Target, a bacterial PTS EIIB type-3 domain-containing protein: MRILFIMDITKEVGWYARIYYELADLKKEVEEYFSRSYNVSTDPTKVALADLVVLPEIVEPFFQEKKNKHVLVVPTTFFLTKDFDQIKKLIDLQTNDIS

Starting binder: SREEAERRLARYRRYLARSYVRVMREIERKHPGRLSRRKLAKIRRIFAAMAPSALRYAAARLRAQ

This is the structural model for those sequences.
């Protein structure tokens, strides 16, 4: 099961802006936590390869590649407070339904 | 048209502004007095990275039309 987390939509260079350092760290934490259970990516260019796309709800209106994709929308607060156990519960339920 | 694109971007900006207020209120409500000023500032910066990225994406898509 290949899972893509889209927490921002562009590949623009956020690495050089101070605010994007915090998001880059969060992406690394997400990859570290969820790679224990799934094949994960936070690279938004990998939509075609993903079996499930996970989005914070603030991102959903901007995500336009929903056709023939399983999409899980998660409260943004779970990412911001790093409540990864709650996110995992939602993902586990969704992947059981896909199976 | 350019006018339609600008209206869509204005809607996206309003959506993100309202979402920020809602999200920050929810965090404070669920964690009353438990989050330091440093942690709250970090949370705000992460939100600020997510929201502008989404807006830049929408703007780029509208310009390509």
């Amino acid at each position: 099961m290949r899972i893509l987390f889209i927490m921002d939509i562009t590949k623009e260079v956020g690495w050089y802006a101070r605010i994007y350092y915090e998001l880059a760290d969060l992406k690394k934490e997400v990859e570290e936590y969820f790679s224990r259970s799934y094949n994960v990516s936070t690279d938004p260019t990998k939509v075609a390869l993903a079996d499930l796309v996970v989005l914070p709800e603030i991102v959903e209106p901007f995500f336009q590649e929903k056709k023939n994709k399983h999409v899980l929308v998660v409260p943004t607060t779970f990412f911001l407070t790093k409540d990864f156990d709650q996110i995992k519960k939602l993902i586990d339920l969704q992947t059981n339904d896909i199976s | 048209s350019r006018e339609e694109a600008e209206r869509r971007l204005a809607r996206y900006r309003r959506y993100l502004a309202r979402s920020y207020v809602r999200v920050m209120r929810e965090i404070e409500r669920k964690h009353p007095g438990r989050l330091s000023r440093r942690k709250l500032a970090k949370i705000r910066r992460i939100f600020a990275a997510m929201a502008p990225s989404a807006l830049r994406y929408a703007a780029a898509r509208l310009r390509a039309q």

All structures and outcomes here come from computation, and none has been measured in an experiment.

## Step 1: Position 45

With the starting binder as the baseline, what does R45I do in its second helix?

Expected binding stays about the same. Binder R45 lies against target I19 and E22, forming a salt bridge with the latter, while isoleucine keeps only a contact with E22. Binder S53 also loses touch with target D8. The salt bridge appears dispensable, and the baseline is unchanged.

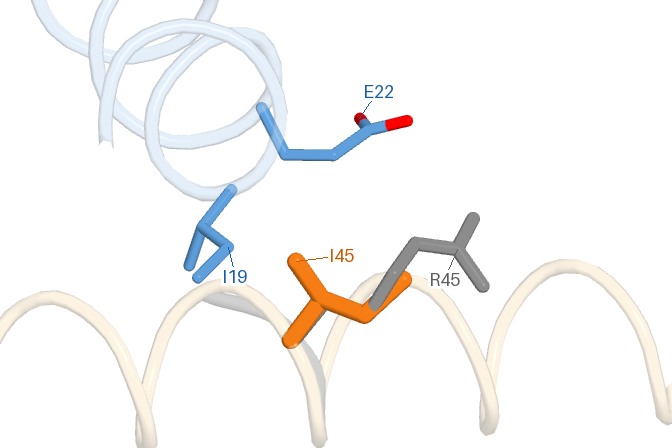
R45I beside target I19 and E22, with the old side chain gray, the new one orange and the target's residues blue. Each close-up shows one of several predicted models, with close polar atoms joined by dashes; the discussion ignores those that don't recur across predictions.

## Step 2: Position 26

How does the binder respond to E26R in its first helix?

It is expected to be a far weaker binder. The glutamate rests against target T77, but the arginine variant has no reliable placement on the target. Adding positive charge to an already basic binder may be the problem, though the T77 contact does not show why.

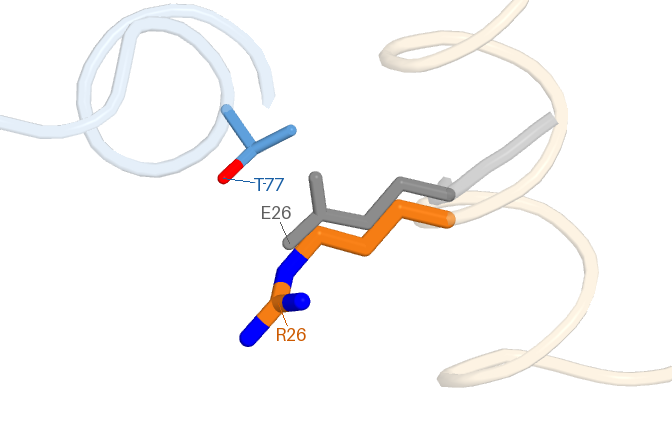
E26R next to target T77.

## Step 3: Position 50

What follows from M50R in the binder's second helix?

A much weaker binder is expected. Methionine sits among target M7, L23 and I58, all hydrophobic. Arginine would probably bury a charge there, and no dependable complex emerges.

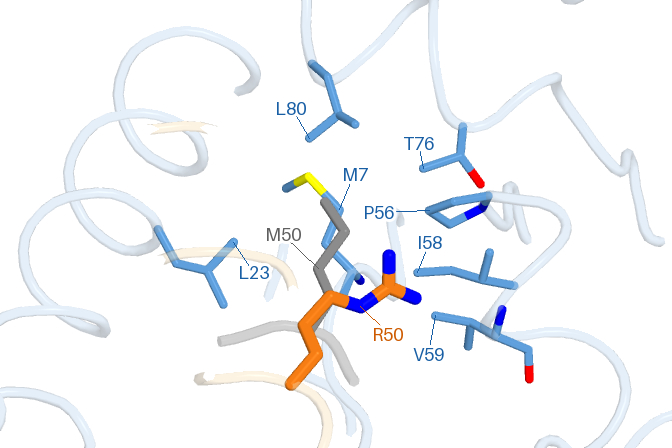
M50R overlaid on the baseline's pose, with target residues including M7, L23 and I58.

## Step 4: Positions 12 and 19

How do Y12N and S19N fare together in the binder's first helix?

The pair is expected to make a far weaker binder. In the baseline, Y12 leans on target F62 and S19 only grazes target I58, while the variant's position is uncertain. Losing an aromatic contact could matter, as could asparagine's modest helix propensity, but neither mutation can be singled out.

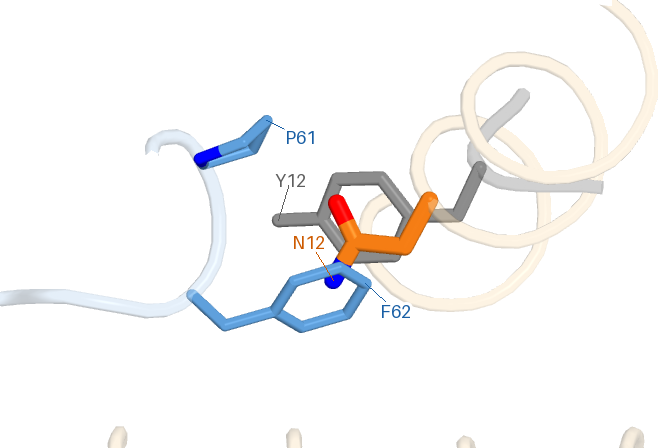
Y12N near target P61 and F62.

## Step 5: Position 26

What happens with E26K in the binder?

This too is expected to be a much weaker binder. With lysine in place of the glutamate beside target T77, the model cannot settle on a bound arrangement. Lysine and arginine behave alike, which suggests that this position needs something glutamate provides, perhaps its negative charge.

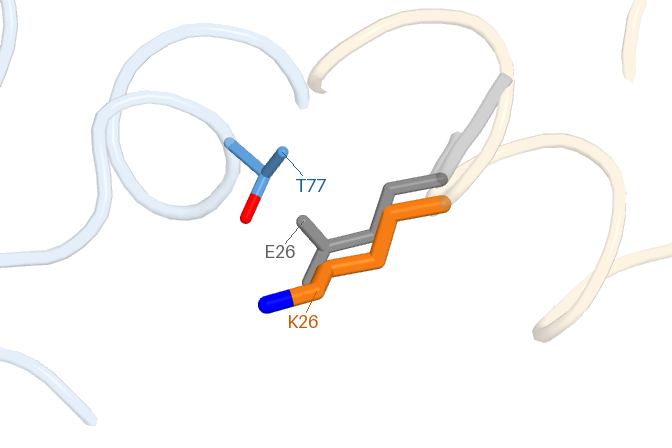
E26K superimposed on the baseline's pose beside target T77.

## Step 6: Position 47

What is the effect of F47L in the binder's second helix?

The prediction is for a far weaker binder. Phenylalanine contacts target I58, and the leucine variant cannot be placed with confidence. Both residues are hydrophobic, so the ring's size or flat shape probably matters, either against the target or between the binder's helices.

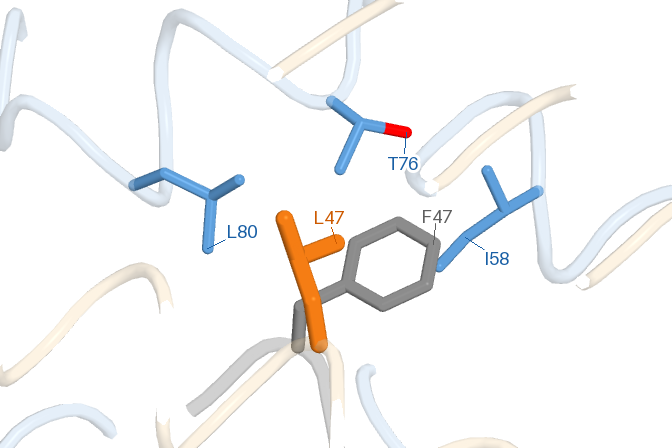
F47L laid onto the baseline's pose, with target I58, T76 and L80.

## Step 7: Position 53

Where does S53N leave the binder?

It is expected to be a weaker binder. Serine, in the second helix, touches target D8 and hydrogen-bonds to the backbone of target I9 and T10. Asparagine touches target D8, T10 and Y20, and trades those backbone bonds for one to Y20.

Elsewhere, binder F47 gains target T76, but binder Y15 loses target F62 and binder Y57 loses target T10. The smaller serine seems to fit this target loop better.

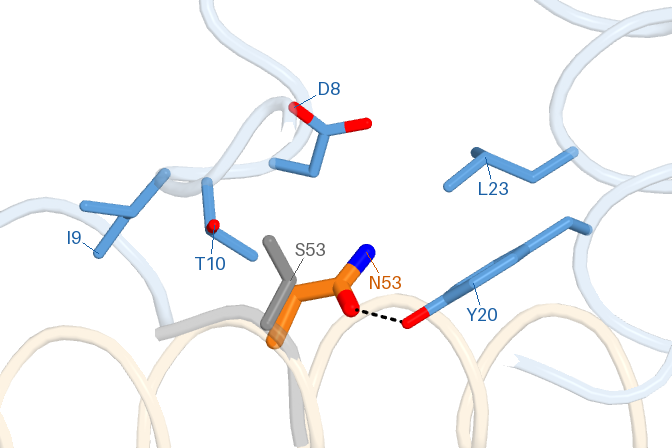
S53N among target D8, I9, T10, Y20 and L23.

## Step 8: Position 50

How does the binder take M50F?

Expect a far weaker binder, with no trustworthy bound structure. Phenylalanine is hydrophobic like methionine's neighbors, target M7, L23 and I58, but it is broad and rigid. Together with M50R, this suggests that the pocket needs a side chain both nonpolar and flexible.

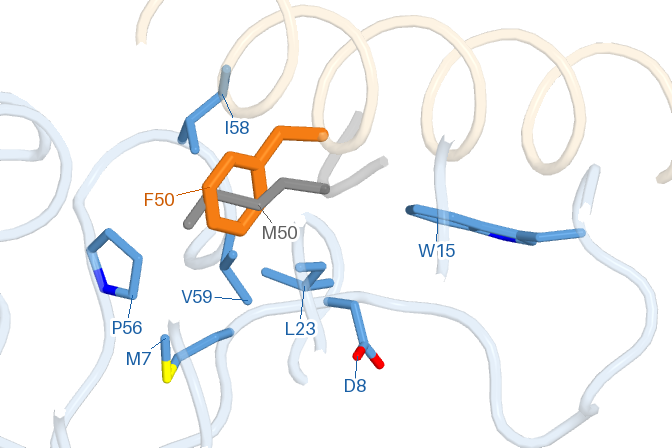
M50F with target residues including M7, L23, P56 and I58.

## Step 9: Position 57

What comes of Y57S in the binder's second helix?

The variant is expected to be a much weaker binder. Tyrosine covers target I9 and T10, and with serine the binding mode is unresolved. A small polar residue may offer too little nonpolar surface to I9 in this design, and serine also supports helices poorly.

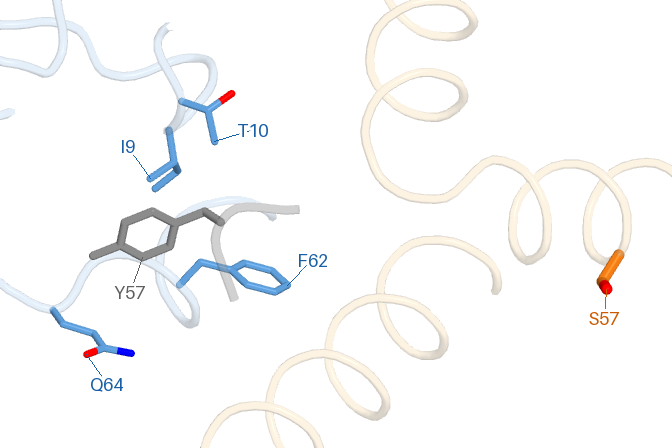
Y57S set on the baseline's pose, with target I9, T10, F62 and Q64.

## Step 10: Position 27

What does I27Q do in the binder's first helix?

It yields what is expected to be a far weaker binder. Isoleucine fits against target T77, L80 and T81, whereas the glutamine variant finds no convincing position. A polar amide is probably a poor partner for the leucine and the threonine methyl groups.

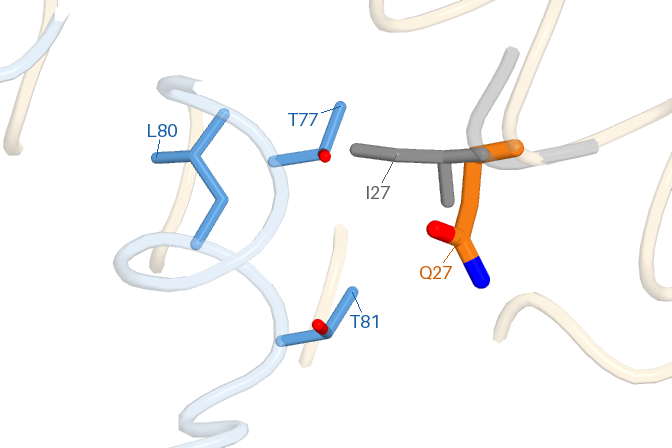
I27Q overlaid on the baseline's pose, facing target T77, L80 and T81.

## Step 11: Position 24

How does M24F affect the binder?

A far weaker binder is predicted, and its placement is unreliable. M24, in the first helix, makes no lasting contact with the target, so the contacts do not explain this. The ring might disturb the binder's own fold.

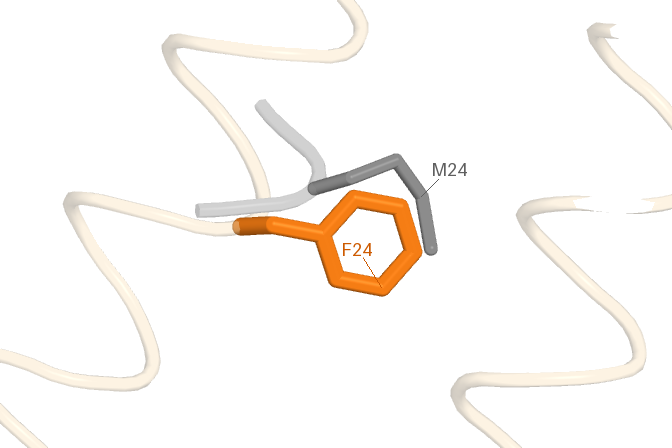
M24F, with no target residue close enough to be drawn.

## Step 12: Position 37

What happens with R37P, near the start of the binder's second helix?

The variant is expected to bind about as well as the baseline. Neither residue holds a contact with the target, although binder H31 slips away from target T81. Proline is often tolerated in a helix's first turn, which may apply here. The starting binder remains the baseline.

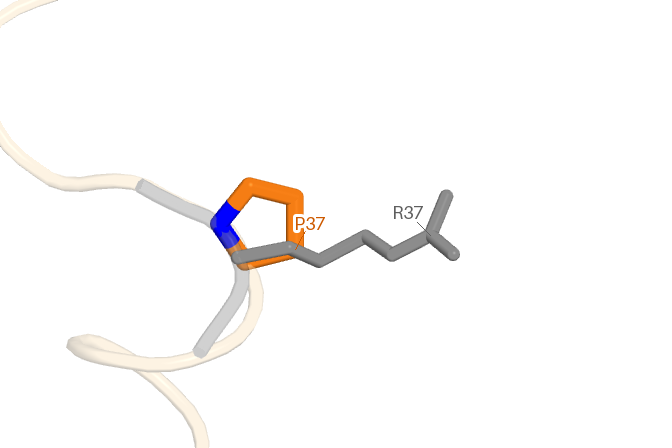
R37P, with no target residue within drawing range.

## Step 13: Position 54

What is the result of A54L in the binder's second helix?

This is expected to be a far stronger binder. Alanine touches only target F62, while leucine also reaches target I9 and V59, probably filling a hydrophobic hollow that alanine leaves open.

Binder V23 also gains target T76, and binder I46 gains target L23. Binder R56 exchanges its salt bridge with target E12 for contact with target V13. A54L joins the baseline.

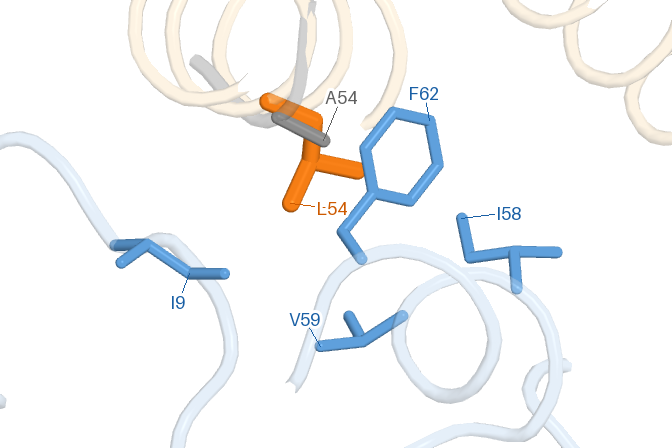
A54L among target I9, I58, V59 and F62.

## Step 14: Positions 23 and 57

How do V23I and Y57A together change the binder?

A stronger binder is expected, and both mutations enter the baseline. Position 23, in the first helix, still meets target T76, and position 57 still meets target I9. Binder L16 and S19 gain target I58 as binder M50 loses it, and binder R56 returns from target V13 to its salt bridge with target E12.

Neither mutation can take the credit alone. Unlike step 9, this step shows that the tyrosine can be replaced, perhaps because alanine is nonpolar and favors helices, or because binder L54 now also covers target I9.

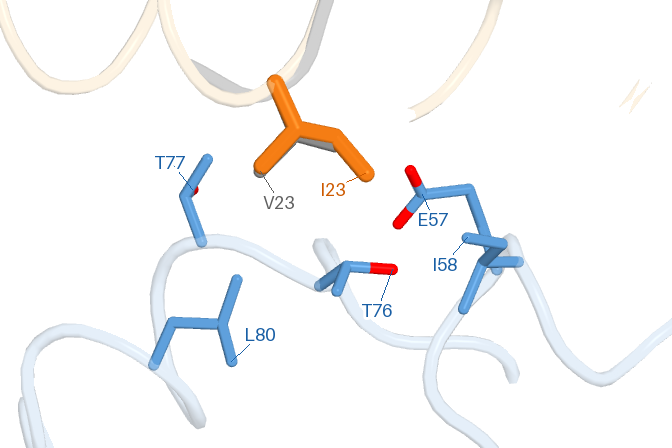
V23I with target E57, I58, T76, T77 and L80.

## Step 15: Position 48

What does A48D do in the binder's second helix?

The binder is expected to be neither stronger nor weaker. Alanine and aspartate both only brush target I19, so the new charge can probably stay in water. The baseline keeps alanine.

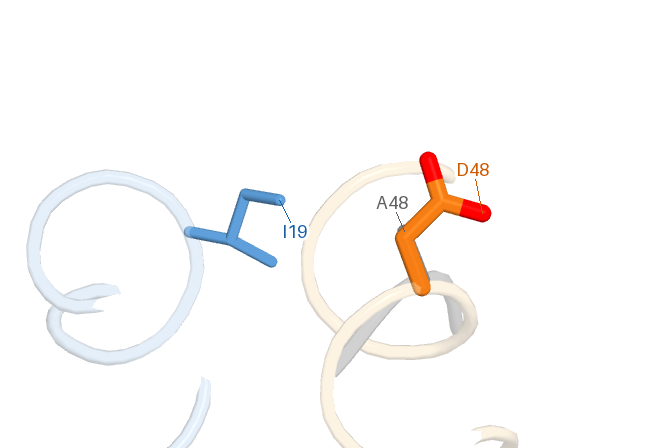
A48D near target I19.

## Step 16: Position 56

How does R56K play out in the binder's second helix?

Predicted binding hardly changes. Arginine forms a salt bridge with target E12, whereas lysine rests on target T10 instead. As in step 1, a salt bridge seems to contribute little. The baseline stays as it is.

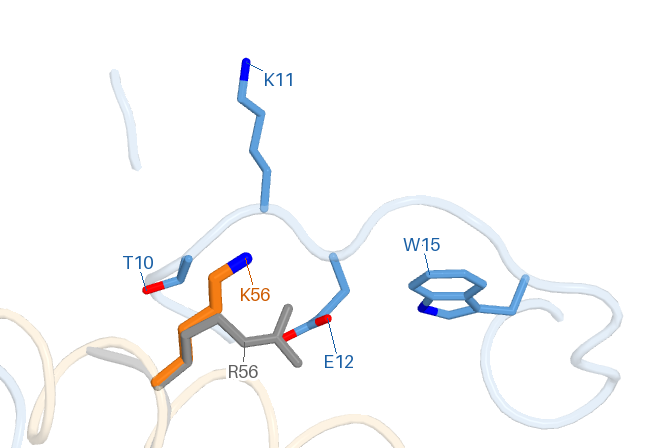
R56K beside target T10, K11, E12 and W15.

## Step 17: Position 61

What follows from R61A, near the binder's C-terminal end?

The expectation is a binder of similar strength. Arginine lies against target Q64, while alanine makes no persistent contact with the target. This peripheral contact appears optional, and the mutation is not carried forward.

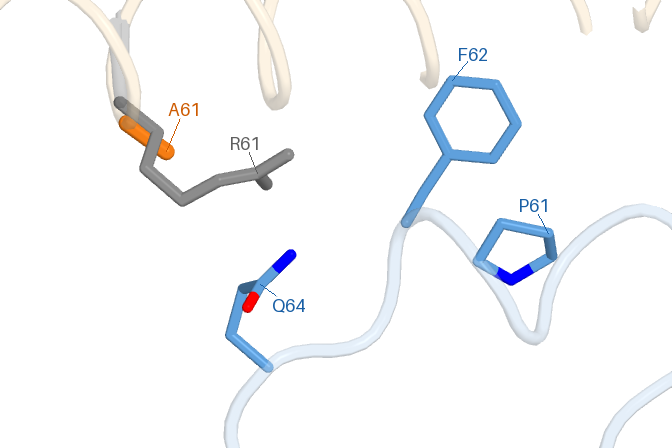
R61A near target P61, F62 and Q64.

## Step 18: Position 52

How does P52A alter the binder?

It is expected to be a stronger binder, and P52A joins the baseline. Both residues merely skim target E12, so the effect is probably indirect. Alanine restores a backbone NH within the second helix and may let it settle differently.

The packing does shift: binder I23 gains target T77, and binder M50 gains target P56 and I58. Meanwhile binder L16 and S19 lose target I58, and binder I46 loses target L23.

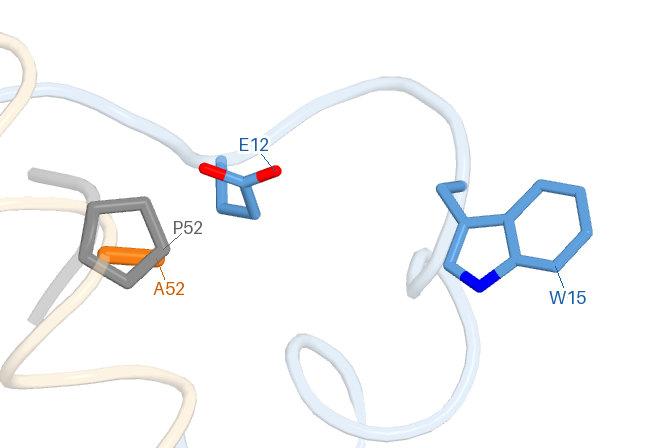
P52A near target E12 and W15.

## Step 19: Positions 26 and 54

What do E26H and L54H do to the binder together?

The double variant is expected to be a far weaker binder, with no dependable bound arrangement. In the baseline, E26 touches target T77, and L54 nestles among target I9, I58, V59 and F62. Histidine removes the negative charge at one position and brings a polar ring to a hydrophobic site at the other. Earlier steps make either a plausible cause, so the baseline keeps both residues.

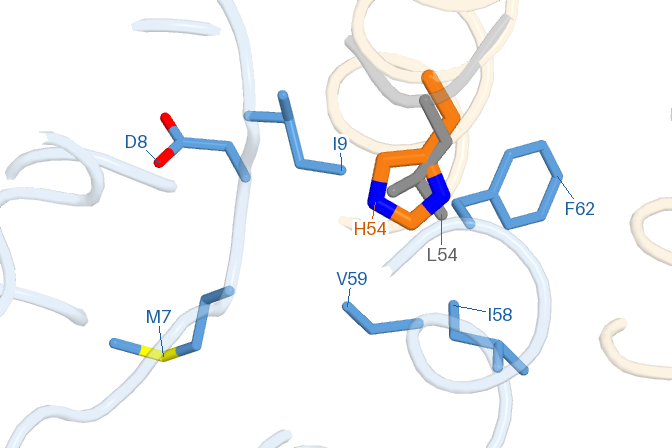
L54H superimposed on the baseline's pose, with target residues including I9, I58, V59 and F62.

## What the target wants

The best design is the baseline from step 18, carrying V23I, P52A, A54L and Y57A. It is expected to be a far stronger binder than the starting design, and its interface is modelled with confidence.

Final binder: SREEAERRLARYRRYLARSYVRIMREIERKHPGRLSRRKLAKIRRIFAAMAASLLRAAAARLRAQ

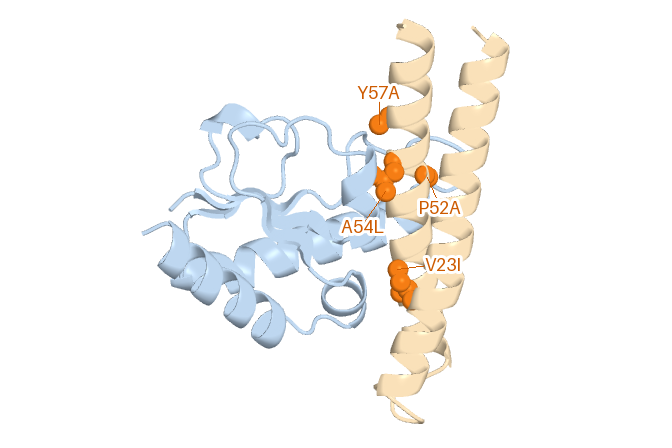
The whole final complex, with the target pale blue, the binder pale orange and the side chains that differ from the start as orange spheres.

The predictions favor well-fitted hydrophobic side chains at the center: binder L54 against target I9, I58, V59 and F62, flexible binder M50 among target M7, L23, P56 and I58, and aromatic binder F47 on target I58. Binder I27 should stay nonpolar against target T77, L80 and T81. Binder Y12, Y15 and L16 also surround target F62, though none is tested alone.

Among polar residues, the predictions favor a small serine at binder position 53, bonded to the backbone of target I9 and T10, and glutamate at binder position 26. They prefer alanine to proline at binder position 52, and support binder I23 and A57 as a pair. Binder positions 37, 45, 48, 56 and 61 each accept the substitution tried.

In the binder, the predictions argue against positive charge at 26, arginine or a rigid ring at 50, leucine at 47, glutamine at 27, asparagine at 53 and phenylalanine at 24. They also disfavor serine at 57 in the starting design, and the pairs Y12N with S19N and E26H with L54H.